# A nanobody against a charged face of T-cadherin

The site on T-cadherin posed a mixed chemical problem. Flexible lysines and arginines lay among acidic residues, exposed strand backbone and a proline-rich loop. A binder had to accommodate these charges while replacing the hydrogen bonds that water would otherwise supply.

Target sequence: SILATPILIPENQRPPFPRSVGKVIRSEGTEGAKFRLSGKGVDQDPKGIFRINEISGDVSVTRPLDREAIANYELEVEVTDLSGKIIDGPVRLDISVID

Starting nanobody: QVQLVESGGGLAKPGGSLRLSCVATGTIGSIFAMGWYRQAPGKDRELVAEIFSDGSTIYADSVKGRFTISRDDAKNAVYLQMSDLKSEDTAVYYCNIFIGSYGYDLGSGTDYWGQGTRVTVSS

The two are predicted to dock like this:
């Protein structure tokens, strides 16, 4: 199973970037498996704001966030085997920009 | 294994230009994002520019209109054309490439970093 605890990020964070903001955990571990992250803010516009390390599950933000532009990111996390077959998830990963 | 080779840094005068290059070599899947970060003396690393697989780009406000990022997917290369250089652009510039192991990059992968190339802008 996948644990994707909601992430809260203050807007207008200062460097350094990219910055770790949270971690997705799989109870079975990730041997022979990889995390996949998707949604608006990742692979859909605006792209590239967040990304996940496919092995560790570390979620990072690449730049300061503007709550007036987008206050909430509703993302999905999956786990695949090495062939790309989904073996766990999807689960929702909510990221909120706070004052 | 992926290795990044950076070039193009150096000394420039205010108003001058430099072009940074970064080429990724090794076993490379699809590259979702390629970009440049910089770390000025006494400051923390910040995003300068990023270019995605669909060609869209992001620039830091401090460099908009002066810097242009581009990529060459056939060479797995990313470039930063820096124009109208200012003293505040003095920094070590790091190439960053985000690569997924699936061959289709959906924002999941591993970050790879160059060793950095120094850019100094002084009169």
């Amino acid at each position: 199973s996948i644990l994707a605890t909601p992430i809260l990020i203050p807007e207008n964070q200062r460097p350094p970037f990219p910055r770790s903001v949270g971690k997705v955990i799989r109870s079975e571990g990730t041997e022979g498996a990889k995390f996949r992250l998707s949604g608006k803010g990742v692979d859909q516009d605006p792209k590239g704001i967040f990304r996940i390390n496919e092995i560790s599950g570390d979620v990072s933000v690449t730049r300061p966030l503007d709550r007036e532009a987008i206050a909430n990111y509703e993302l999905e996390v999956e786990v695949t085997d090495l062939s790309g077959k989904i073996i766990d998830g999807p689960v929702r990963l909510d990221i909120s920009v706070i004052d | 294994q992926v290795q990044l080779v950076e070039s193009g840094g150096g000394l420039a005068k205010p108003g001058g230009s430099l072009r940074l290059s970064c080429v990724a070599t090794g076993t490379i899947g699809s590259i979702f994002a390629m970009g440049w970060y910089r770390q000025a003396p006494g400051k923390d690393r910040e995003l300068v520019a990023e270019i995605f697989s669909d060609g869209s780009t992001i620039y830091a406000d401090s460099v908009k209109g002066r810097f242009t990022i581009s990529r060459d997917d056939a060479k797995n290369a990313v470039y930063l054309q820096m124009s109208d250089l200012k003293s505040e652009d003095t920094a070590v510039y790091y190439c960053n490439i985000f690569i997924g192991s699936y061959g289709y990059d959906l924002g999941s992968g591993t970050d790879y970093w160059g060793q950095g190339t120094r850019v100094t802008v002084s009169s």

All structures and outcomes here came from a structural model and remain unverified predictions. Numbering runs sequentially along each chain, without an antibody scheme.

At the start, the binder's CDR3 ran along the backbone of target Ile52 and Glu54, CDR2 faced target Lys47, Arg51 and Arg63, and the framework covered the proline-rich loop. Each design was made from, and compared with, the template, meaning the best design up to that point. Substitutions are always in the binder, and their contact partners are in the target.

## CDR2 and CDR3 at the basic side chains

Design 1 changed phenylalanine 98 to proline and tyrosine 102 to lysine, at a large predicted loss. In the template, Phe98 lay against target Arg51, and Tyr102 against Lys34 and Gly84. The variant could not be placed reliably. Proline may have distorted CDR3, and lysine brought positive charge to an already basic patch.

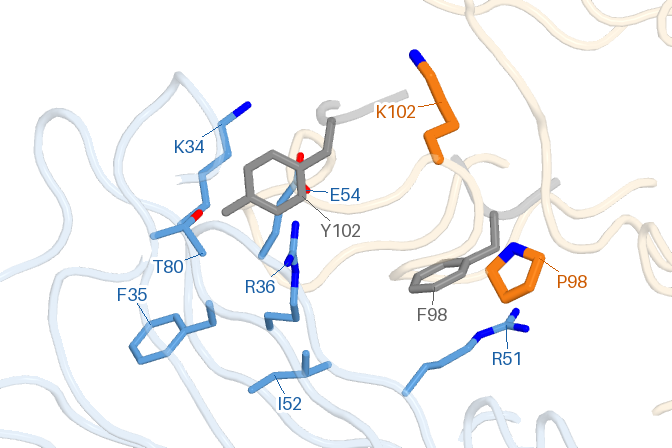
Phenylalanine 98 to proline and tyrosine 102 to lysine, overlaid on the template pose near target Lys34, Arg36 and Arg51, with old side chains gray, new ones orange and target residues blue. These views use one predicted model apiece and draw its polar contacts as dashes; some don't hold up in repeat predictions, and the text doesn't count them.

Design 2 changed isoleucine 58 to serine and tyrosine 102 to aspartate, and predicted binding was improved. Ser58 replaced a nonpolar contact with a hydrogen bond to target Arg63, while Asp102 formed a salt bridge with Arg36. Binder Ser56 gained a hydrogen bond to Lys47, and Ser101 lost its packing against Lys34. Polar partners plausibly suited these arginines, and the design became the template.

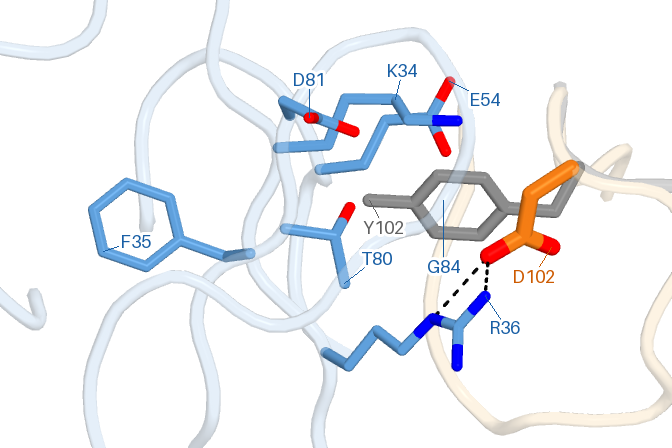
Tyrosine 102 to aspartate, with target Lys34, Arg36 and Gly84.

Design 3, phenylalanine 98 to arginine with serine 101 to proline, was strongly disfavored by the calculation. No dependable pose emerged. Arginine may have been repelled by target Arg51, and proline lacked the hydroxyl and backbone NH available to Ser101, which had hydrogen-bonded to Lys34 and Glu54.

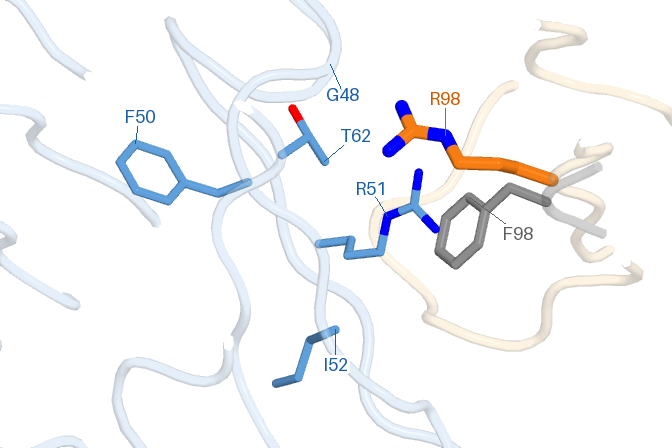
Phenylalanine 98 to arginine, near target Arg51 and Ile52.

Design 4 changed leucine 106 to valine and aspartate 111 to asparagine, giving a predicted gain. Valine, like leucine, only brushed target Leu37 and Asp43. Position 111 exchanged its salt bridge to Arg51 for a hydrogen bond. These contacts did not readily explain the gain, but both substitutions were carried forward.

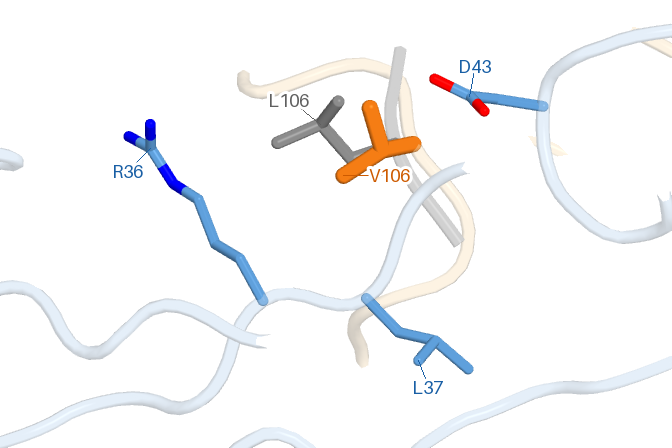
Leucine 106 to valine, with target Arg36, Leu37 and Asp43.

## CDR3 along the target strands

With serine 58 to threonine and glycine 107 to asparagine, design 5 was expected to be a much weaker binder. Ser58 had hydrogen-bonded to target Arg63, and Gly107 had paired with the backbone of Ile52, but the variant's placement was uncertain. Threonine retained a hydroxyl, so crowding at the glycine seemed the likelier cause.

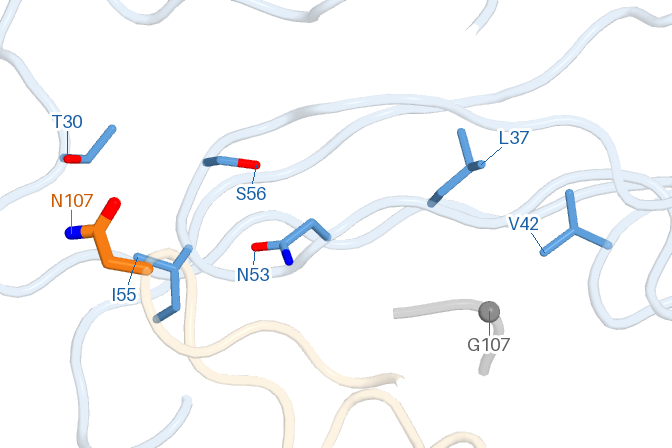
Glycine 107 to asparagine, overlaid on the template pose near target Leu37, Asn53 and Ile55.

Design 6 changed asparagine 96 to tyrosine and tyrosine 104 to glutamine, and predicted binding was sharply reduced. Tyr96 still hydrogen-bonded to target Arg51, but binder Asn111 no longer did, and Ser101 lost its backbone bond to Glu54. Gln104 only grazed Arg36, where the ring had rested. The bulk at 96 may have displaced neighboring parts of CDR3.

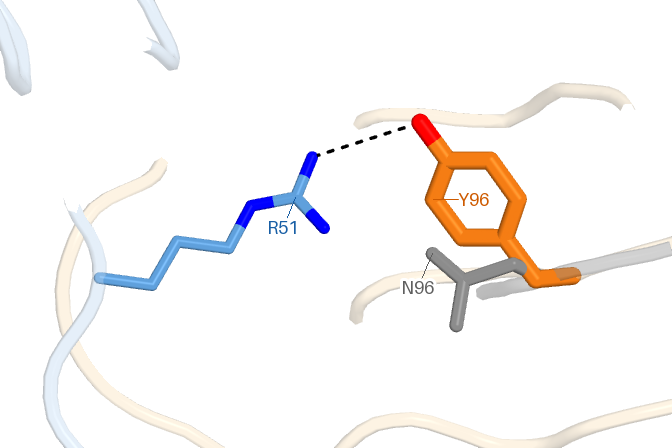
Asparagine 96 to tyrosine, beside target Arg51.

Design 7 combined aspartate 102 to asparagine with tyrosine 104 to tryptophan, leaving predicted binding essentially unchanged. Position 102 lost its salt bridges, which in this template reached both target Lys34 and Arg36, and Trp104 made only slight contact with Arg36. This edge of the interface appeared tolerant. The template was retained.

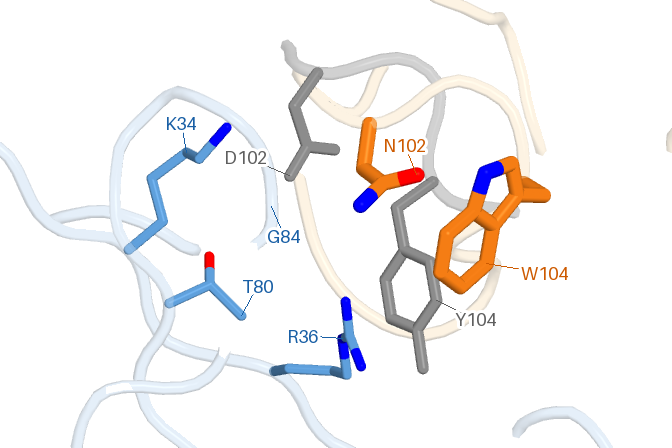
Aspartate 102 to asparagine and tyrosine 104 to tryptophan, with target Lys34, Arg36 and Gly84.

Design 8, serine 30 to lysine with threonine 110 to isoleucine, was favored by the calculation. Position 30, in CDR1, had no consistent partner in either form. Thr110 had scarcely reached target Glu54, whereas Ile110 nestled against Glu54 and Ile55. Added nonpolar contact was a plausible explanation, although it was not tested alone. Both substitutions entered the template.

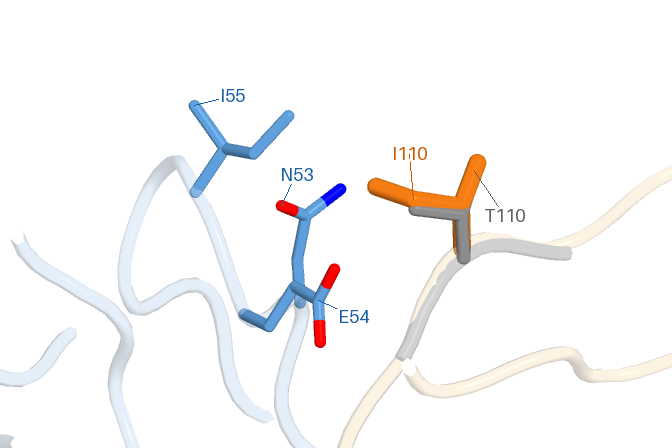
Threonine 110 to isoleucine, with target Asn53, Glu54 and Ile55.

Design 9 changed phenylalanine 98 to glutamine and serine 101 to aspartate, and a large predicted loss followed. The model found no trustworthy arrangement. Glutamine removed the flat ring beside target Arg51, while aspartate put a negative charge where serine had hydrogen-bonded to the acidic Glu54. Either could have been responsible.

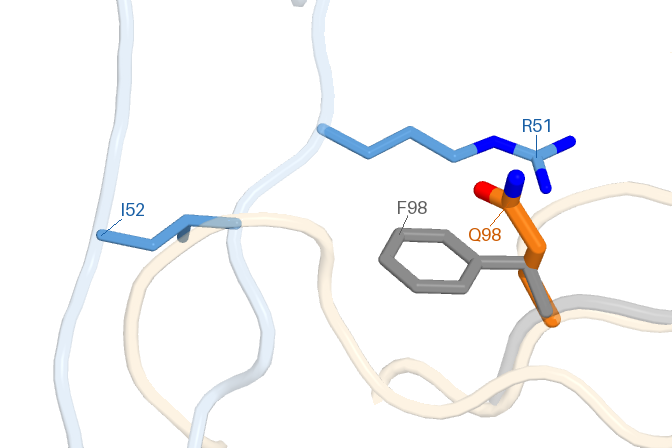
Phenylalanine 98 to glutamine, overlaid on the template pose beside target Arg51 and Ile52.

In design 10, serine 108 to glycine and asparagine 111 to aspartate made no appreciable difference to predicted binding. Position 108 gave up its hydrogen bond to the backbone of target Leu37 for light contacts with Phe35, Leu37, Ile52 and Glu54. Asp111 restored the salt bridge to Arg51. The effects were either small or offsetting, and neither substitution was adopted at this point.

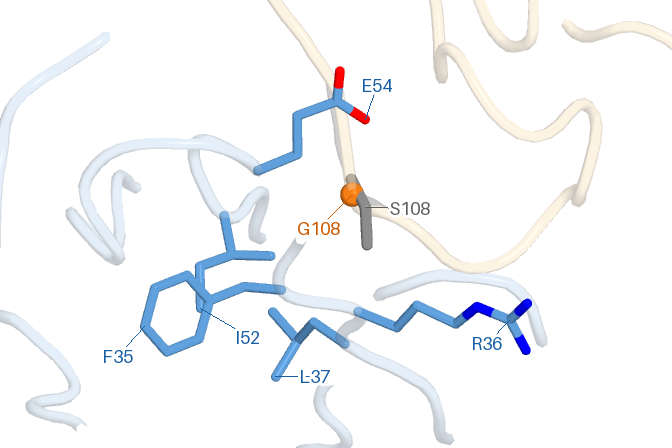
Serine 108 to glycine, among target Phe35, Leu37, Ile52 and Glu54.

Design 11 paired isoleucine 99 to methionine with serine 108 to glycine and was expected to be a stronger binder. Neither residue at 99 engaged the target consistently. Gly108 again traded the hydrogen bond to target Leu37 for glancing contacts. Glycine may have let the loop settle closer, but the differing partner substitutions in designs 10 and 11 left the credit unresolved. This became the template.

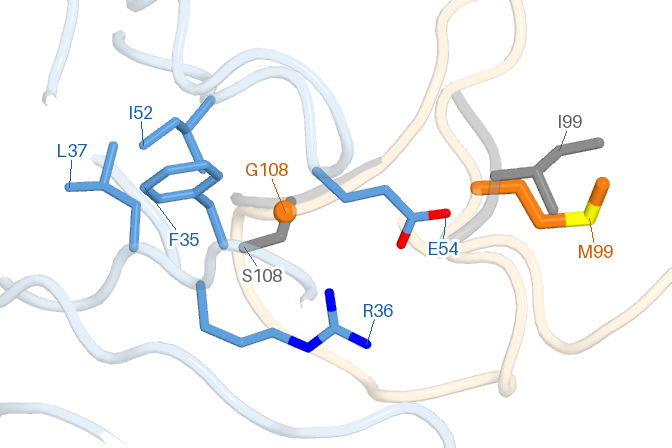
Serine 108 to glycine and isoleucine 99 to methionine, with target Phe35, Leu37 and Ile52.

## Around target Arg51 and Arg36

Design 12 changed phenylalanine 98 to glutamate and aspartate 105 to asparagine. Predicted binding was greatly reduced. Glu98 stayed against target Arg51 and added a salt bridge, and binder Asn111 also leaned on that arginine, but Gly107 lost its backbone pairing with Ile52. Position 105 had no regular partner before or after. Complementary charge apparently could not replace the ring, which may also have supported the loop.

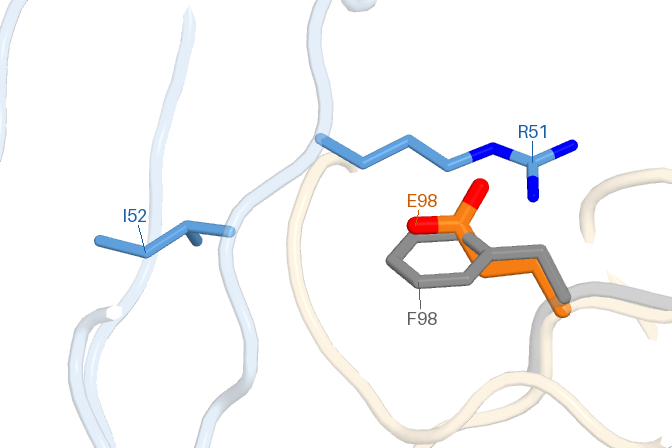
Phenylalanine 98 to glutamate, beside target Arg51 and Ile52.

The calculation strongly disfavored design 13, phenylalanine 98 to proline with tyrosine 104 to phenylalanine. Pro98 still met target Arg51, but Phe104 lost the tyrosine's contacts with Arg36 and Gly84, and binder Ile110 lost its contact with Glu54. Changes so far apart suggested a shifted CDR3.

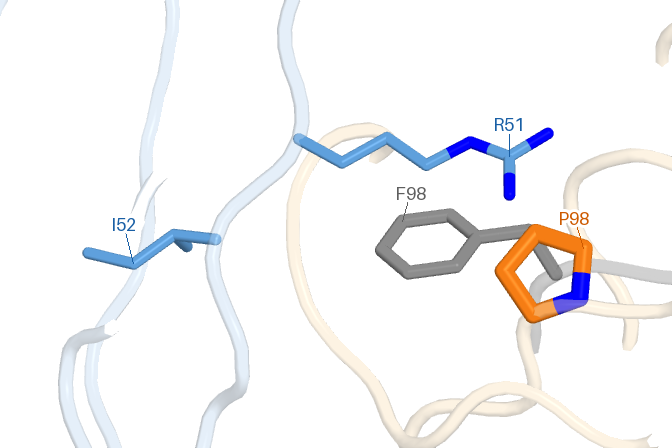
Phenylalanine 98 to proline, with target Arg51 and Ile52.

Design 14 changed aspartate 102 to serine and tyrosine 104 to phenylalanine, with predicted binding about level. Ser102 no longer engaged target Lys34 or Arg36, while Phe104 kept the contact with Arg36 but not Gly84. The template stood. Tolerance of Phe104 here pointed to Pro98 as the probable problem in design 13.

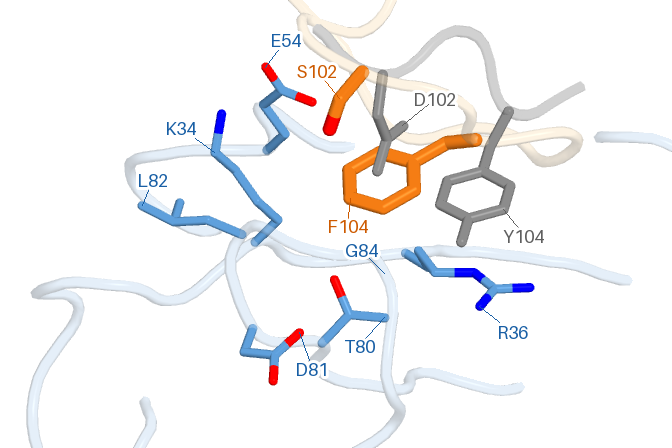
Aspartate 102 to serine and tyrosine 104 to phenylalanine, near target Lys34, Arg36 and Gly84.

## The CDR2 patch and the CDR3 backbone

Design 15, phenylalanine 52 to glutamate with tyrosine 104 to glycine, gave a predicted loss. Binder Phe52 had covered target Lys47 and Gly48, whereas glutamate met only Lys47 and formed no salt bridge. Gly104 gave up the contacts with Arg36 and Gly84. Losing aromatic surface at either position could have accounted for the result.

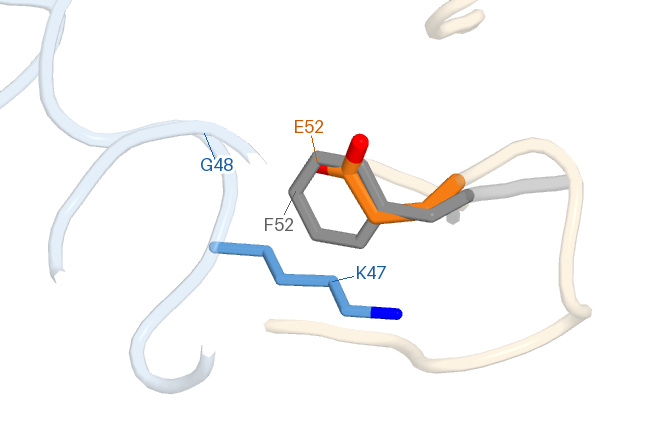
Phenylalanine 52 to glutamate, beside target Lys47 and Gly48.

Design 16 changed asparagine 96 to aspartate and glycine 107 to leucine, and was expected to be a far weaker binder. The template's Asn96 hydrogen-bonded to target Arg51, and Gly107 paired with the backbones of Leu37 and Ile52. The variant had no well-defined pose. As in design 5, a side chain at 107 may have obstructed the backbone's close approach.

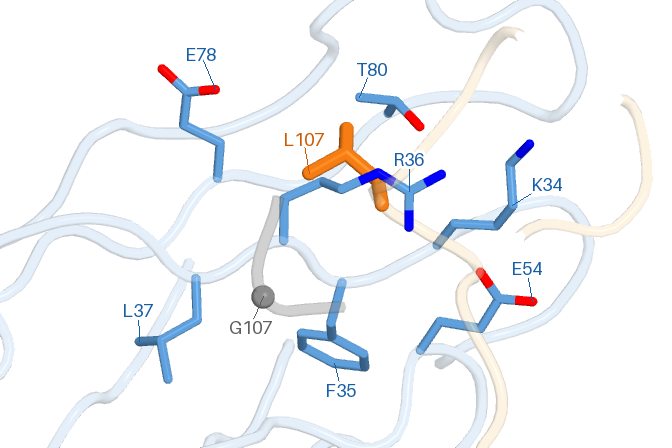
Glycine 107 to leucine, overlaid on the template pose near target Phe35, Arg36 and Leu37.

For design 17, aspartate 54 to asparagine with glycine 109 to leucine, predicted binding fell steeply. Binder Asp54 had formed a salt bridge with target Lys47, and Gly109 had paired with the backbones of Ile52 and Glu54. The complex could not be modelled with confidence, and lost charge could not be separated from possible crowding.

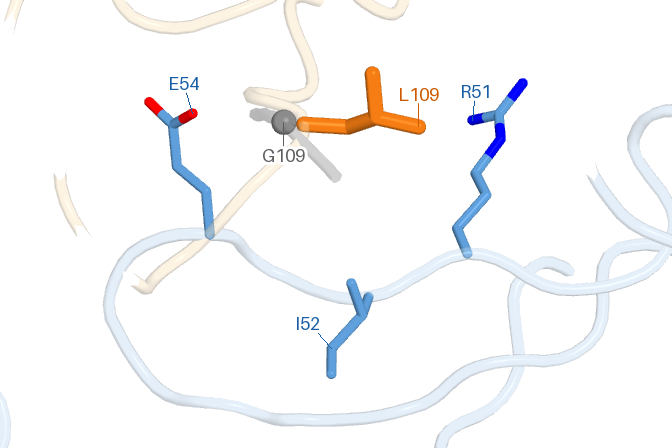
Glycine 109 to leucine, overlaid on the template pose near target Arg51, Ile52 and Glu54.

Design 18 changed serine 58 to aspartate and serine 101 to lysine, and predicted binding was effectively unchanged. Asp58 turned the hydrogen bond with target Arg63 into a salt bridge, while Lys101 lost the serine's hydrogen bonds to Glu54 and only skimmed it. A gain and a loss may have cancelled. The template was kept.

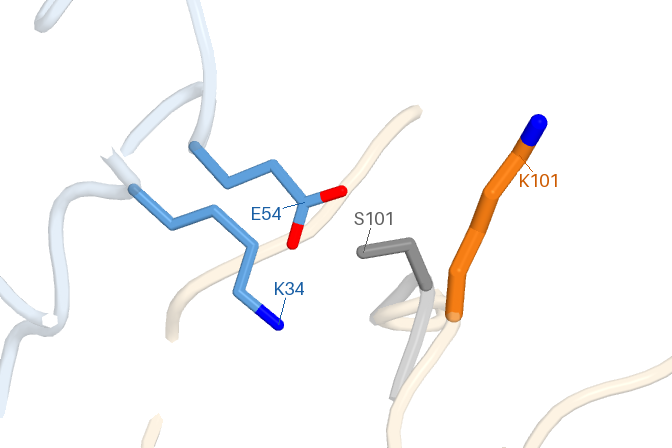
Serine 101 to lysine, with target Lys34 and Glu54.

## The assembled interface

Design 11 was the best overall, with a confidently modelled interface and a large predicted gain over the start. It carried Lys30, Ser58, Met99, Asp102, Val106, Gly108, Ile110 and Asn111.

Final nanobody: QVQLVESGGGLAKPGGSLRLSCVATGTIGKIFAMGWYRQAPGKDRELVAEIFSDGSTSYADSVKGRFTISRDDAKNAVYLQMSDLKSEDTAVYYCNIFMGSDGYDVGGGINYWGQGTRVTVSS

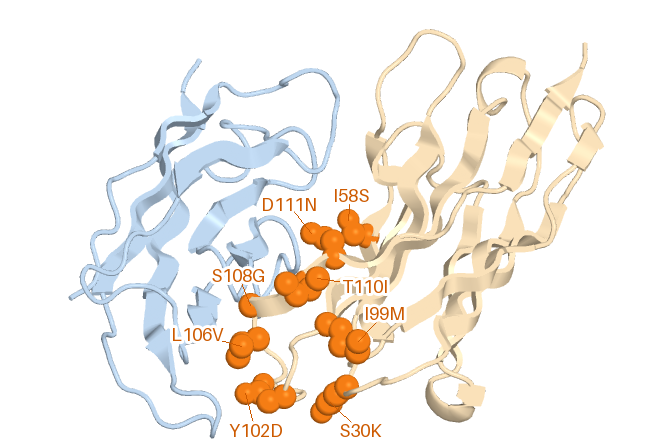
The whole final complex, with the target pale blue, the binder pale orange and side chains differing from the start as orange spheres.

The predictions favored a CDR3 lying close along the backbone of target Leu37, Ile52 and Glu54, with glycine at binder positions 107 and 109. Around target Arg51, they favored aromatic Phe98 and compact hydrogen-bonding partners at 96 and 111, alongside the salt bridge from binder Glu50. Nonpolar Ile110 suited target Glu54 and Ile55.

In CDR2, the preferred pattern was binder Phe52 and Asp54 at target Lys47, with a small polar or acidic residue at 58 facing Arg63. Framework Tyr37, Asp44, Arg45 and Trp113 held the target's Pro15–Pro18 loop but were never varied. Near target Arg36, position 102 accepted aspartate, asparagine or serine, and 104 accepted several aromatic rings.

Although every substitution was tested in a pair, the predictions consistently argued against replacing Phe98 or adding side chains at 107 and 109, and they gave no support to bulk at 96. Extra salt bridges alone brought no dependable advantage on this charged surface, where the calculation favored preserving backbone pairing and close packing.